Side-chain swaps in a nanobody against a YlxP-like protein

The target is a YlxP-like protein from Actinomycetota: MFCTIRLELELPYASSLKDKRQTLRSLKDRLRRRNVSVAECDNHDFWQRATLELAVAAVSRGAAEEKREEVRRMLLNYEELAILEWYEEFVKL

The starting nanobody, numbered sequentially along its chain: QVQLVESGGGLVQAGGSLRLSCAASGSIKRFYLMGWYRQAPGKQREVVATSSIGGRTKYADSVKGRFTISRDNDKNTVDLQMNNLKPEDTADYYCRAYSSPRPGYVEDYWGQGTQVTVSS

Every structure and every effect on binding described here comes from computation, not experiment.

Problem: What happens on swapping the binder's tyrosine 32 to alanine, tyrosine 98 to isoleucine and proline 101 to asparagine?

Solution: Predicted affinity decreases sharply, so the starting design remains the baseline. There, Tyr32 in CDR1 and Tyr98 in CDR3 pack against target Leu76 and Ile83, respectively, and hydrogen-bond to their backbones. Neither replacement side chain can form such bonds.

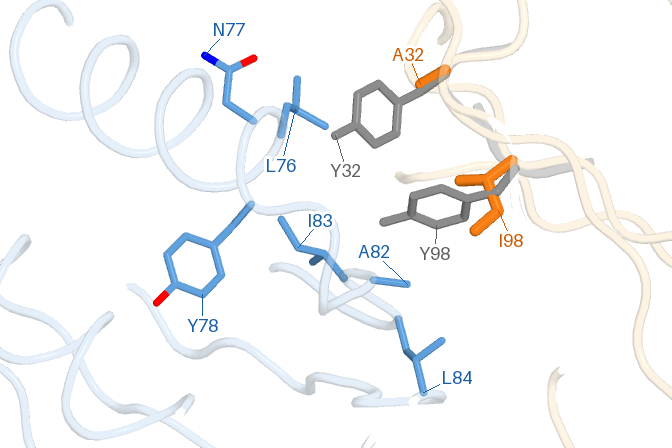
Tyrosine 98 to isoleucine and tyrosine 32 to alanine, overlaid on the baseline pose near target Leu76 and Ile83, with old side chains gray, new ones orange and target residues blue. Each close-up shows one of several predicted models, with close polar atoms joined by dashes; only those that persist from model to model count as bonds in the text.

Problem: How do arginine 96 to tyrosine and valine 106 to glycine fare in CDR3?

Solution: This mutant is a far poorer predicted binder. It has no reliable placement, but gives up Arg96's salt bridge to target Glu10 and the valine side chain that rests on target Ile83 and Leu84.

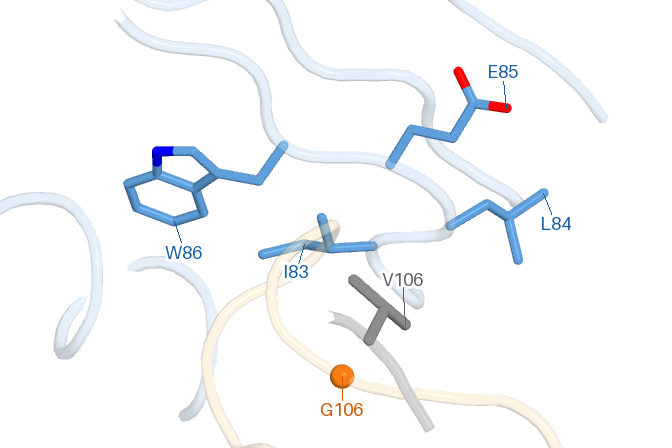
Valine 106 to glycine, overlaid on the baseline pose beside target Ile83 and Leu84.

Problem: What if tyrosine 98, proline 101 and valine 106 all change to serine?

Solution: Binding is much less likely, by the model. The pose is uncertain, but small, polar serines probably cannot replace the packing of Tyr98 and Val106 along target Ala82 to Leu84.

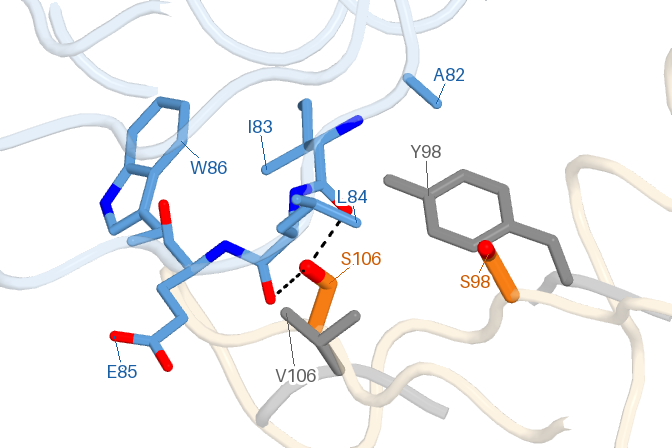
Valine 106 and tyrosine 98 to serine, along target Ala82 to Trp86.

Problem: What about threonine 50 to phenylalanine, tyrosine 98 to valine and glycine 104 to phenylalanine?

Solution: The set is predicted to be strongly deleterious, and no clear pose emerges. Thr50 in CDR2 hydrogen-bonds to target Tyr13, and phenylalanine lacks its hydroxyl. Valine likewise cannot copy Tyr98's side-chain bond.

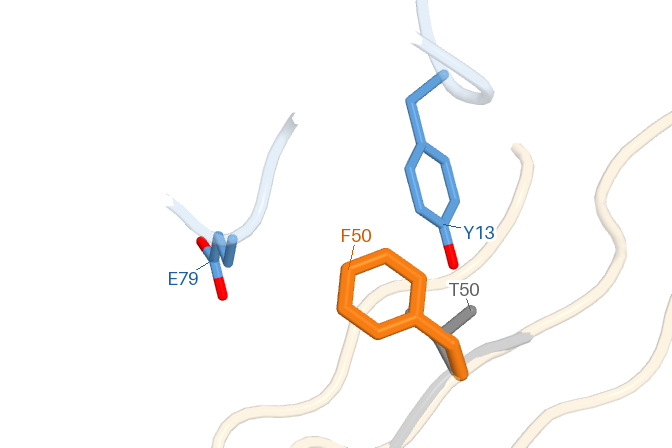
Threonine 50 to phenylalanine, overlaid on the baseline pose near target Tyr13 and Glu79.

Problem: What follows from lysine 58 to leucine, proline 103 to alanine and glycine 104 to serine?

Solution: Predicted affinity decreases steeply. Leucine cannot keep Lys58's salt bridge to target Glu80, and alanine lacks the ring that lies against target Arg68 and Trp86. Without a dependable pose, the cause stays open.

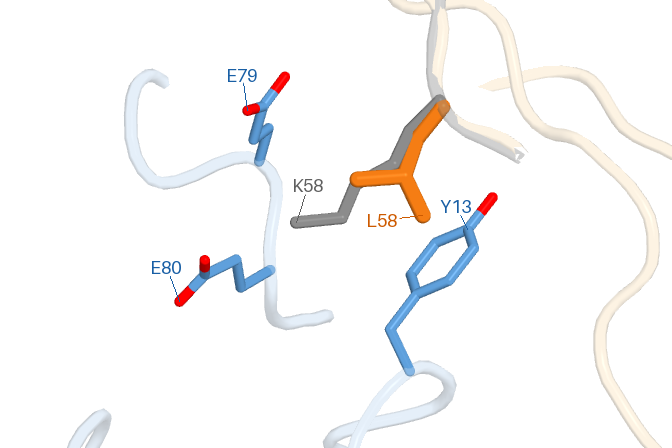
Lysine 58 to leucine, overlaid on the baseline pose near target Tyr13, Glu79 and Glu80.

Problem: How does the binder respond to arginine 56 to histidine and valine 106 to threonine?

Solution: It is far less likely to bind, by the model, and its placement is unclear. Histidine may fall short of target Glu79, which Arg56 reaches, while threonine brings a hydroxyl to a hydrophobic contact.

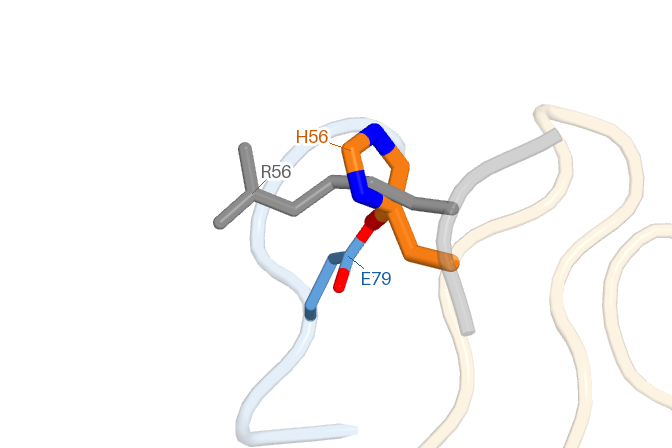
Arginine 56 to histidine, with target Glu79.

Problem: What do tyrosine 32 to phenylalanine, lysine 58 to arginine and valine 106 to serine do?

Solution: They are predicted to impair binding. Arginine preserves the charge, but the hydroxyl that bonds to target Leu76 goes, as does Val106's hydrophobic surface. Either loss could matter, though the pose is unresolved.

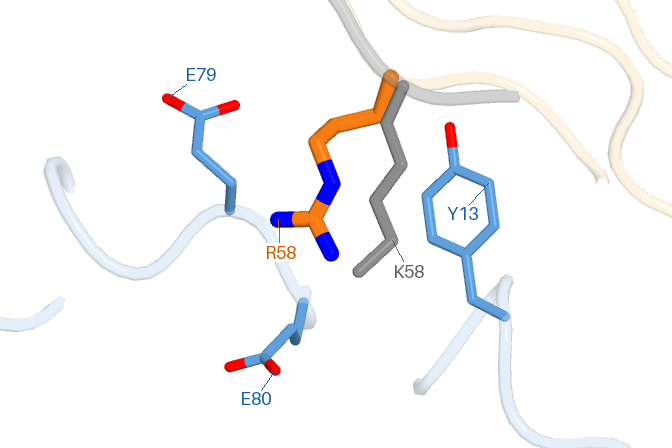
Lysine 58 to arginine, with target Tyr13, Glu79 and Glu80.

Problem: What comes of threonine 50 to arginine with tyrosine 98 to threonine?

Solution: The mutant is a poorer predicted binder, with no settled pose. Arginine may be too long to sit beside target Tyr13, and threonine too short to cover target Ala82 and Ile83.

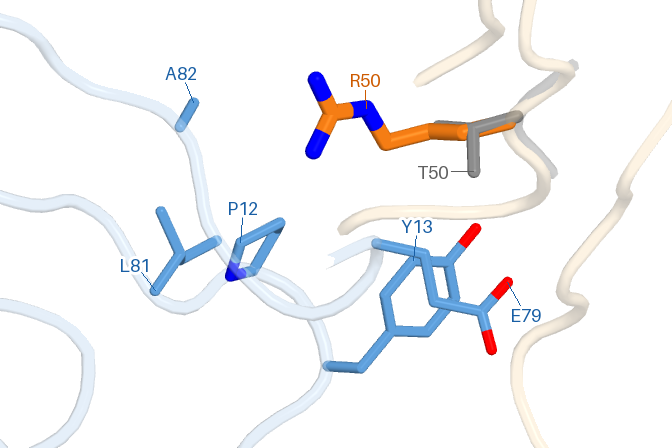
Threonine 50 to arginine, overlaid on the baseline pose near target Pro12, Tyr13 and Glu79.

Problem: What about tyrosine 98 to methionine with proline 101 to glutamate?

Solution: Predicted affinity increases greatly, and this mutant becomes the baseline. Met98 still packs against target Ala82, while the bond to the target's Ile83 backbone passes to binder Tyr32. Binder Leu33 gains target Glu79 and Ala82, although Val106 loses target Leu84. Glu101, like the proline, only grazes target Arg72. Flexible methionine may let its neighbors settle, but neither swap is tested alone.

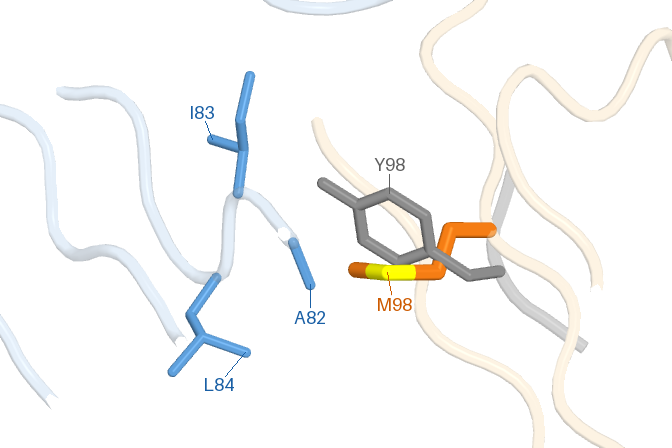
Tyrosine 98 to methionine, beside target Ala82, Ile83 and Leu84.

Problem: How do leucine 33 to isoleucine and arginine 56 to lysine fare?

Solution: They are predicted to impair binding severely, leaving no trustworthy pose. Both original residues lean on target Glu79, and Leu33 also on target Ala82. Since hydrophobicity and charge are preserved, shape and reach probably matter.

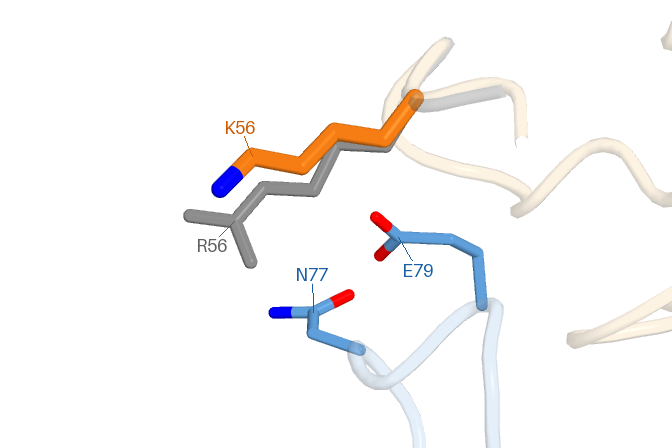
Arginine 56 to lysine, overlaid on the baseline pose near target Asn77 and Glu79.

Problem: What follows from serine 52 to leucine, glutamate 101 to proline and tyrosine 105 to arginine?

Solution: The trio is predicted to be beneficial and is carried forward. Leu52 keeps serine's contact with target Glu79 and adds target Asn77. The restored Pro101 packs against target Leu76 and Ile83, its backbone bonding to target Arg72. Arg105 forms a salt bridge with target Glu85, where tyrosine had no lasting partner.

Binder Gly104 and Val106 also pair backbone to backbone with target Trp86 and Leu84, as neighboring strands do. These gains apparently outweigh some packing lost by binder Leu33, Tyr37 and Thr50.

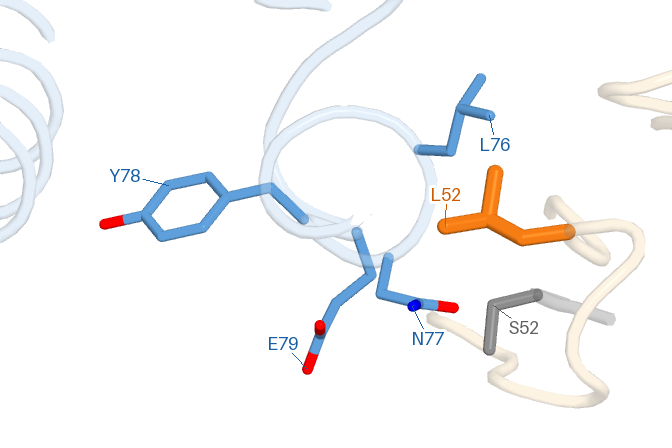
Serine 52 to leucine, beside target Leu76 to Glu79.

Problem: What do lysine 29 to serine and serine 100 to leucine do?

Solution: They are predicted to be about neutral, so the baseline stands. Position 29 makes no consistent contact either way. Ser100 only brushes target Arg72, whereas leucine packs against target Leu76, without evident benefit.

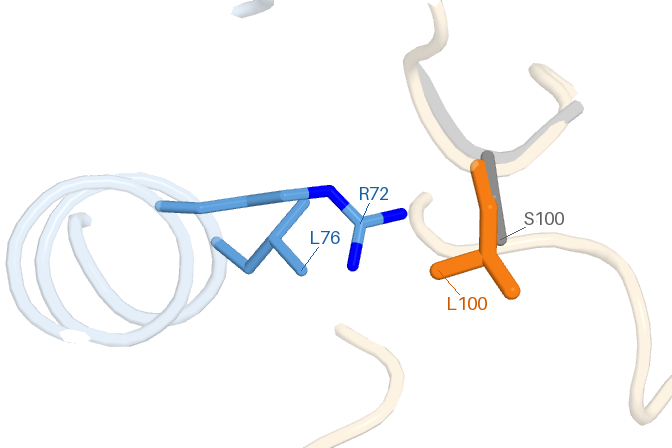
Serine 100 to leucine, near target Arg72 and Leu76.

Problem: What comes of lysine 58 to valine and proline 103 to asparagine?

Solution: Predicted affinity hardly changes, and neither swap is kept. Val58 retains the contacts with target Tyr13 and Glu79, though not Glu80. Asn103 adds a bond to the target's Glu88 backbone, but binder Arg56 loses its salt bridge to target Glu79. Gains and losses may cancel.

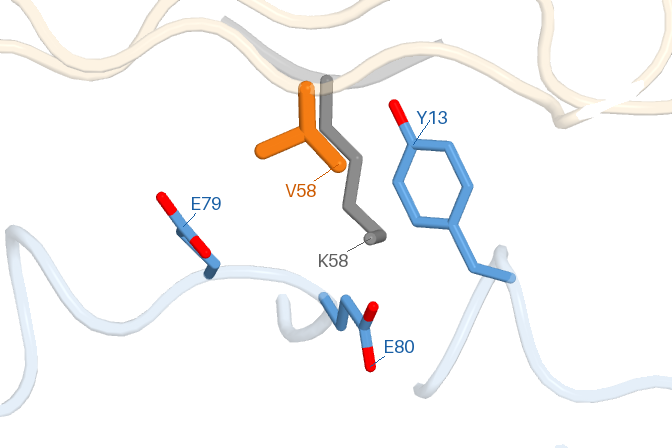
Lysine 58 to valine, with target Tyr13, Glu79 and Glu80.

Problem: How does the binder respond to serine 100 to leucine, arginine 102 to serine and proline 103 to histidine?

Solution: It is more likely to bind, by the model, and becomes the baseline. Where proline rests only on target Glu88, His103 also covers target Tyr87 and bonds to the Glu88 backbone. Binder Leu52 gains target Tyr78, and Pro101 gains target Trp86. Positions 100 and 102 remain peripheral, though removing a positive charge near target Arg72 may help. No single swap can take the credit.

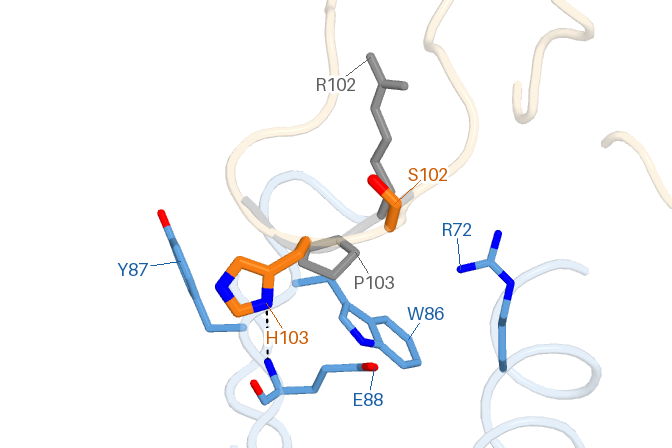
Proline 103 to histidine and arginine 102 to serine, near target Arg72 and Trp86 to Glu88.

Problem: What about leucine 52 to tyrosine, proline 101 to isoleucine and arginine 105 to serine?

Solution: This is a much poorer predicted binder. Tyr52 bonds to the target backbone at Glu79 and Leu81 but leaves Asn77 and Tyr78. Ile101 loses proline's packing and backbone bond, and Ser105 forfeits the salt bridge to target Glu85. The new bonds seemingly cannot repay those losses.

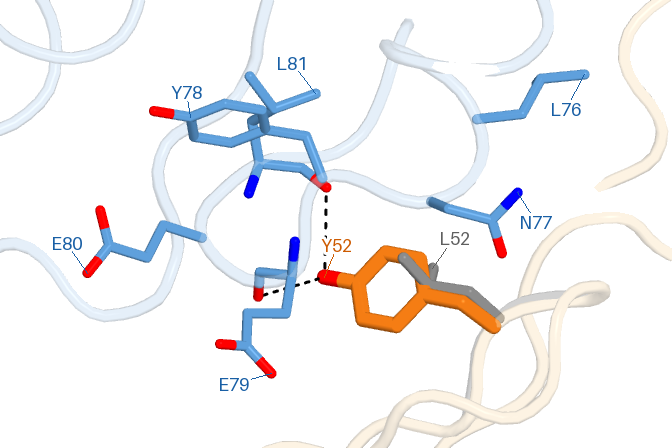
Leucine 52 to tyrosine, beside target Leu76 to Leu81.

Problem: What do leucine 33 to glutamate, serine 102 to tyrosine and glycine 104 to glutamine do?

Solution: They are predicted to be highly deleterious, and the binder cannot be placed reliably. Glutamate puts charge where leucine meets the nonpolar target Ala82, and a side chain at 104 may disturb backbone pairing with target Trp86.

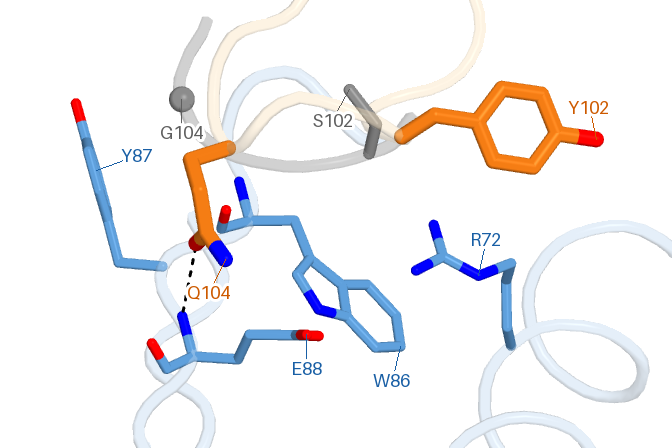
Glycine 104 to glutamine and serine 102 to tyrosine, overlaid on the baseline pose near target Arg72 and Trp86.

Problem: How do tyrosine 32 to lysine and threonine 50 to serine fare?

Solution: Predicted affinity decreases sharply. Ser50 keeps the hydrogen bonding to target Tyr13, so suspicion falls on Lys32, which still meets target Leu76 but abandons Ile83 for the Leu81 backbone. Binder Leu33 and Leu52 also lose packing. A charge may suit this hydrophobic patch poorly.

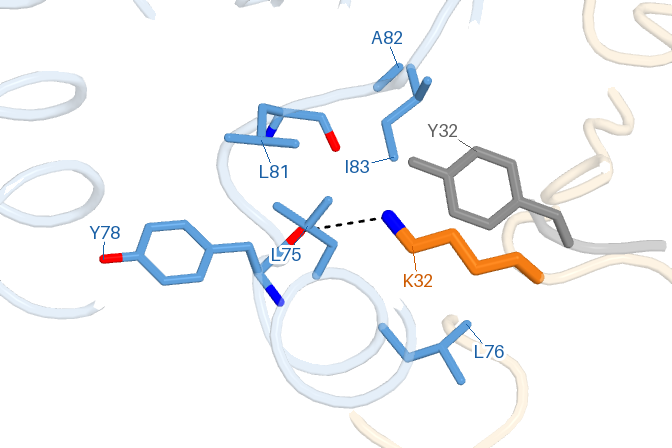
Tyrosine 32 to lysine, near target Leu76, Leu81 and Ile83.

Problem: What follows from tyrosine 32 to glycine, glycine 54 to threonine and tyrosine 59 to arginine?

Solution: The mutant is predicted to be roughly neutral and is not adopted. Gly32 loses target Ile83 and merely skims Leu76, while position 59 stays marginal. Thr54 now packs against and bonds to target Asn77, and binder Ser102's backbone bonds to target Trp86, perhaps compensating for the missing ring.

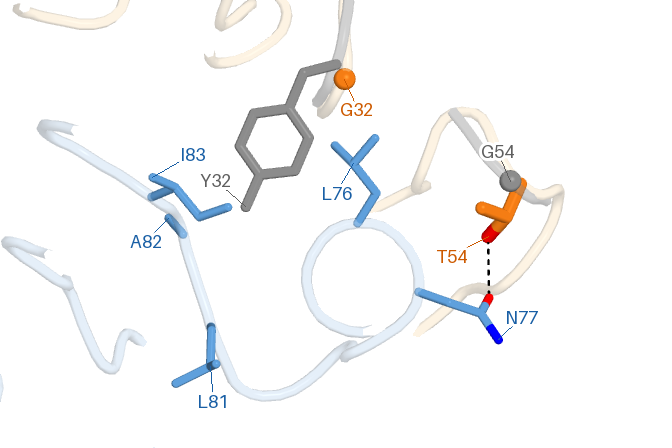
Tyrosine 32 to glycine and glycine 54 to threonine, near target Leu76, Asn77 and Ile83.

The best design, a far better predicted binder than the start, carries Leu52, Met98, Leu100, Ser102, His103 and Arg105: QVQLVESGGGLVQAGGSLRLSCAASGSIKRFYLMGWYRQAPGKQREVVATSLIGGRTKYADSVKGRFTISRDNDKNTVDLQMNNLKPEDTADYYCRAMSLPSHGRVEDYWGQGTQVTVSS

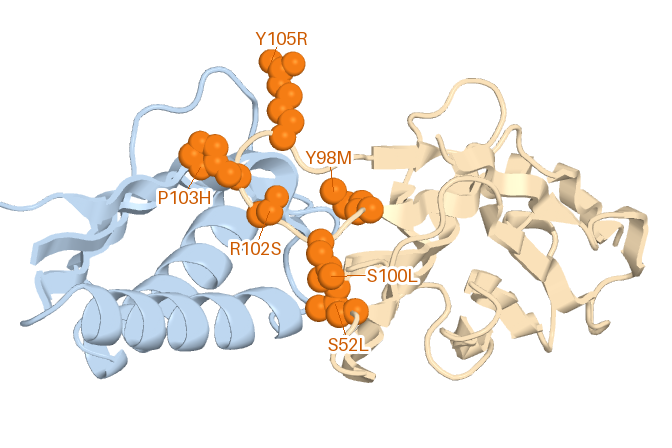
The whole final complex, with the target pale blue, the binder pale orange and side chains that differ from the start as orange spheres.

The predictions favor a CDR3 that runs along the target strand from Ala82 to Glu88. On the binder, that means flexible, hydrophobic Met98, Pro101 for packing, Gly104 and hydrophobic Val106 for backbone pairing, and a hydrogen-bonding ring at 103. Arginines at 56, 96 and 105 meet target Glu79, Glu10 and Glu85, respectively. Binder Tyr32, Leu33 and Leu52 cover the target between Leu76 and Ile83, while Val47, Thr50 and Lys58 hold target Tyr13.

The predictions disfavor charge at binder positions 32 and 33, bulk at 50 and 104, short side chains at 98, and glycine or polar residues at 106. Tyr32 and Lys58 can be replaced in some combinations. Because every mutant combines swaps, each of these preferences remains an inference.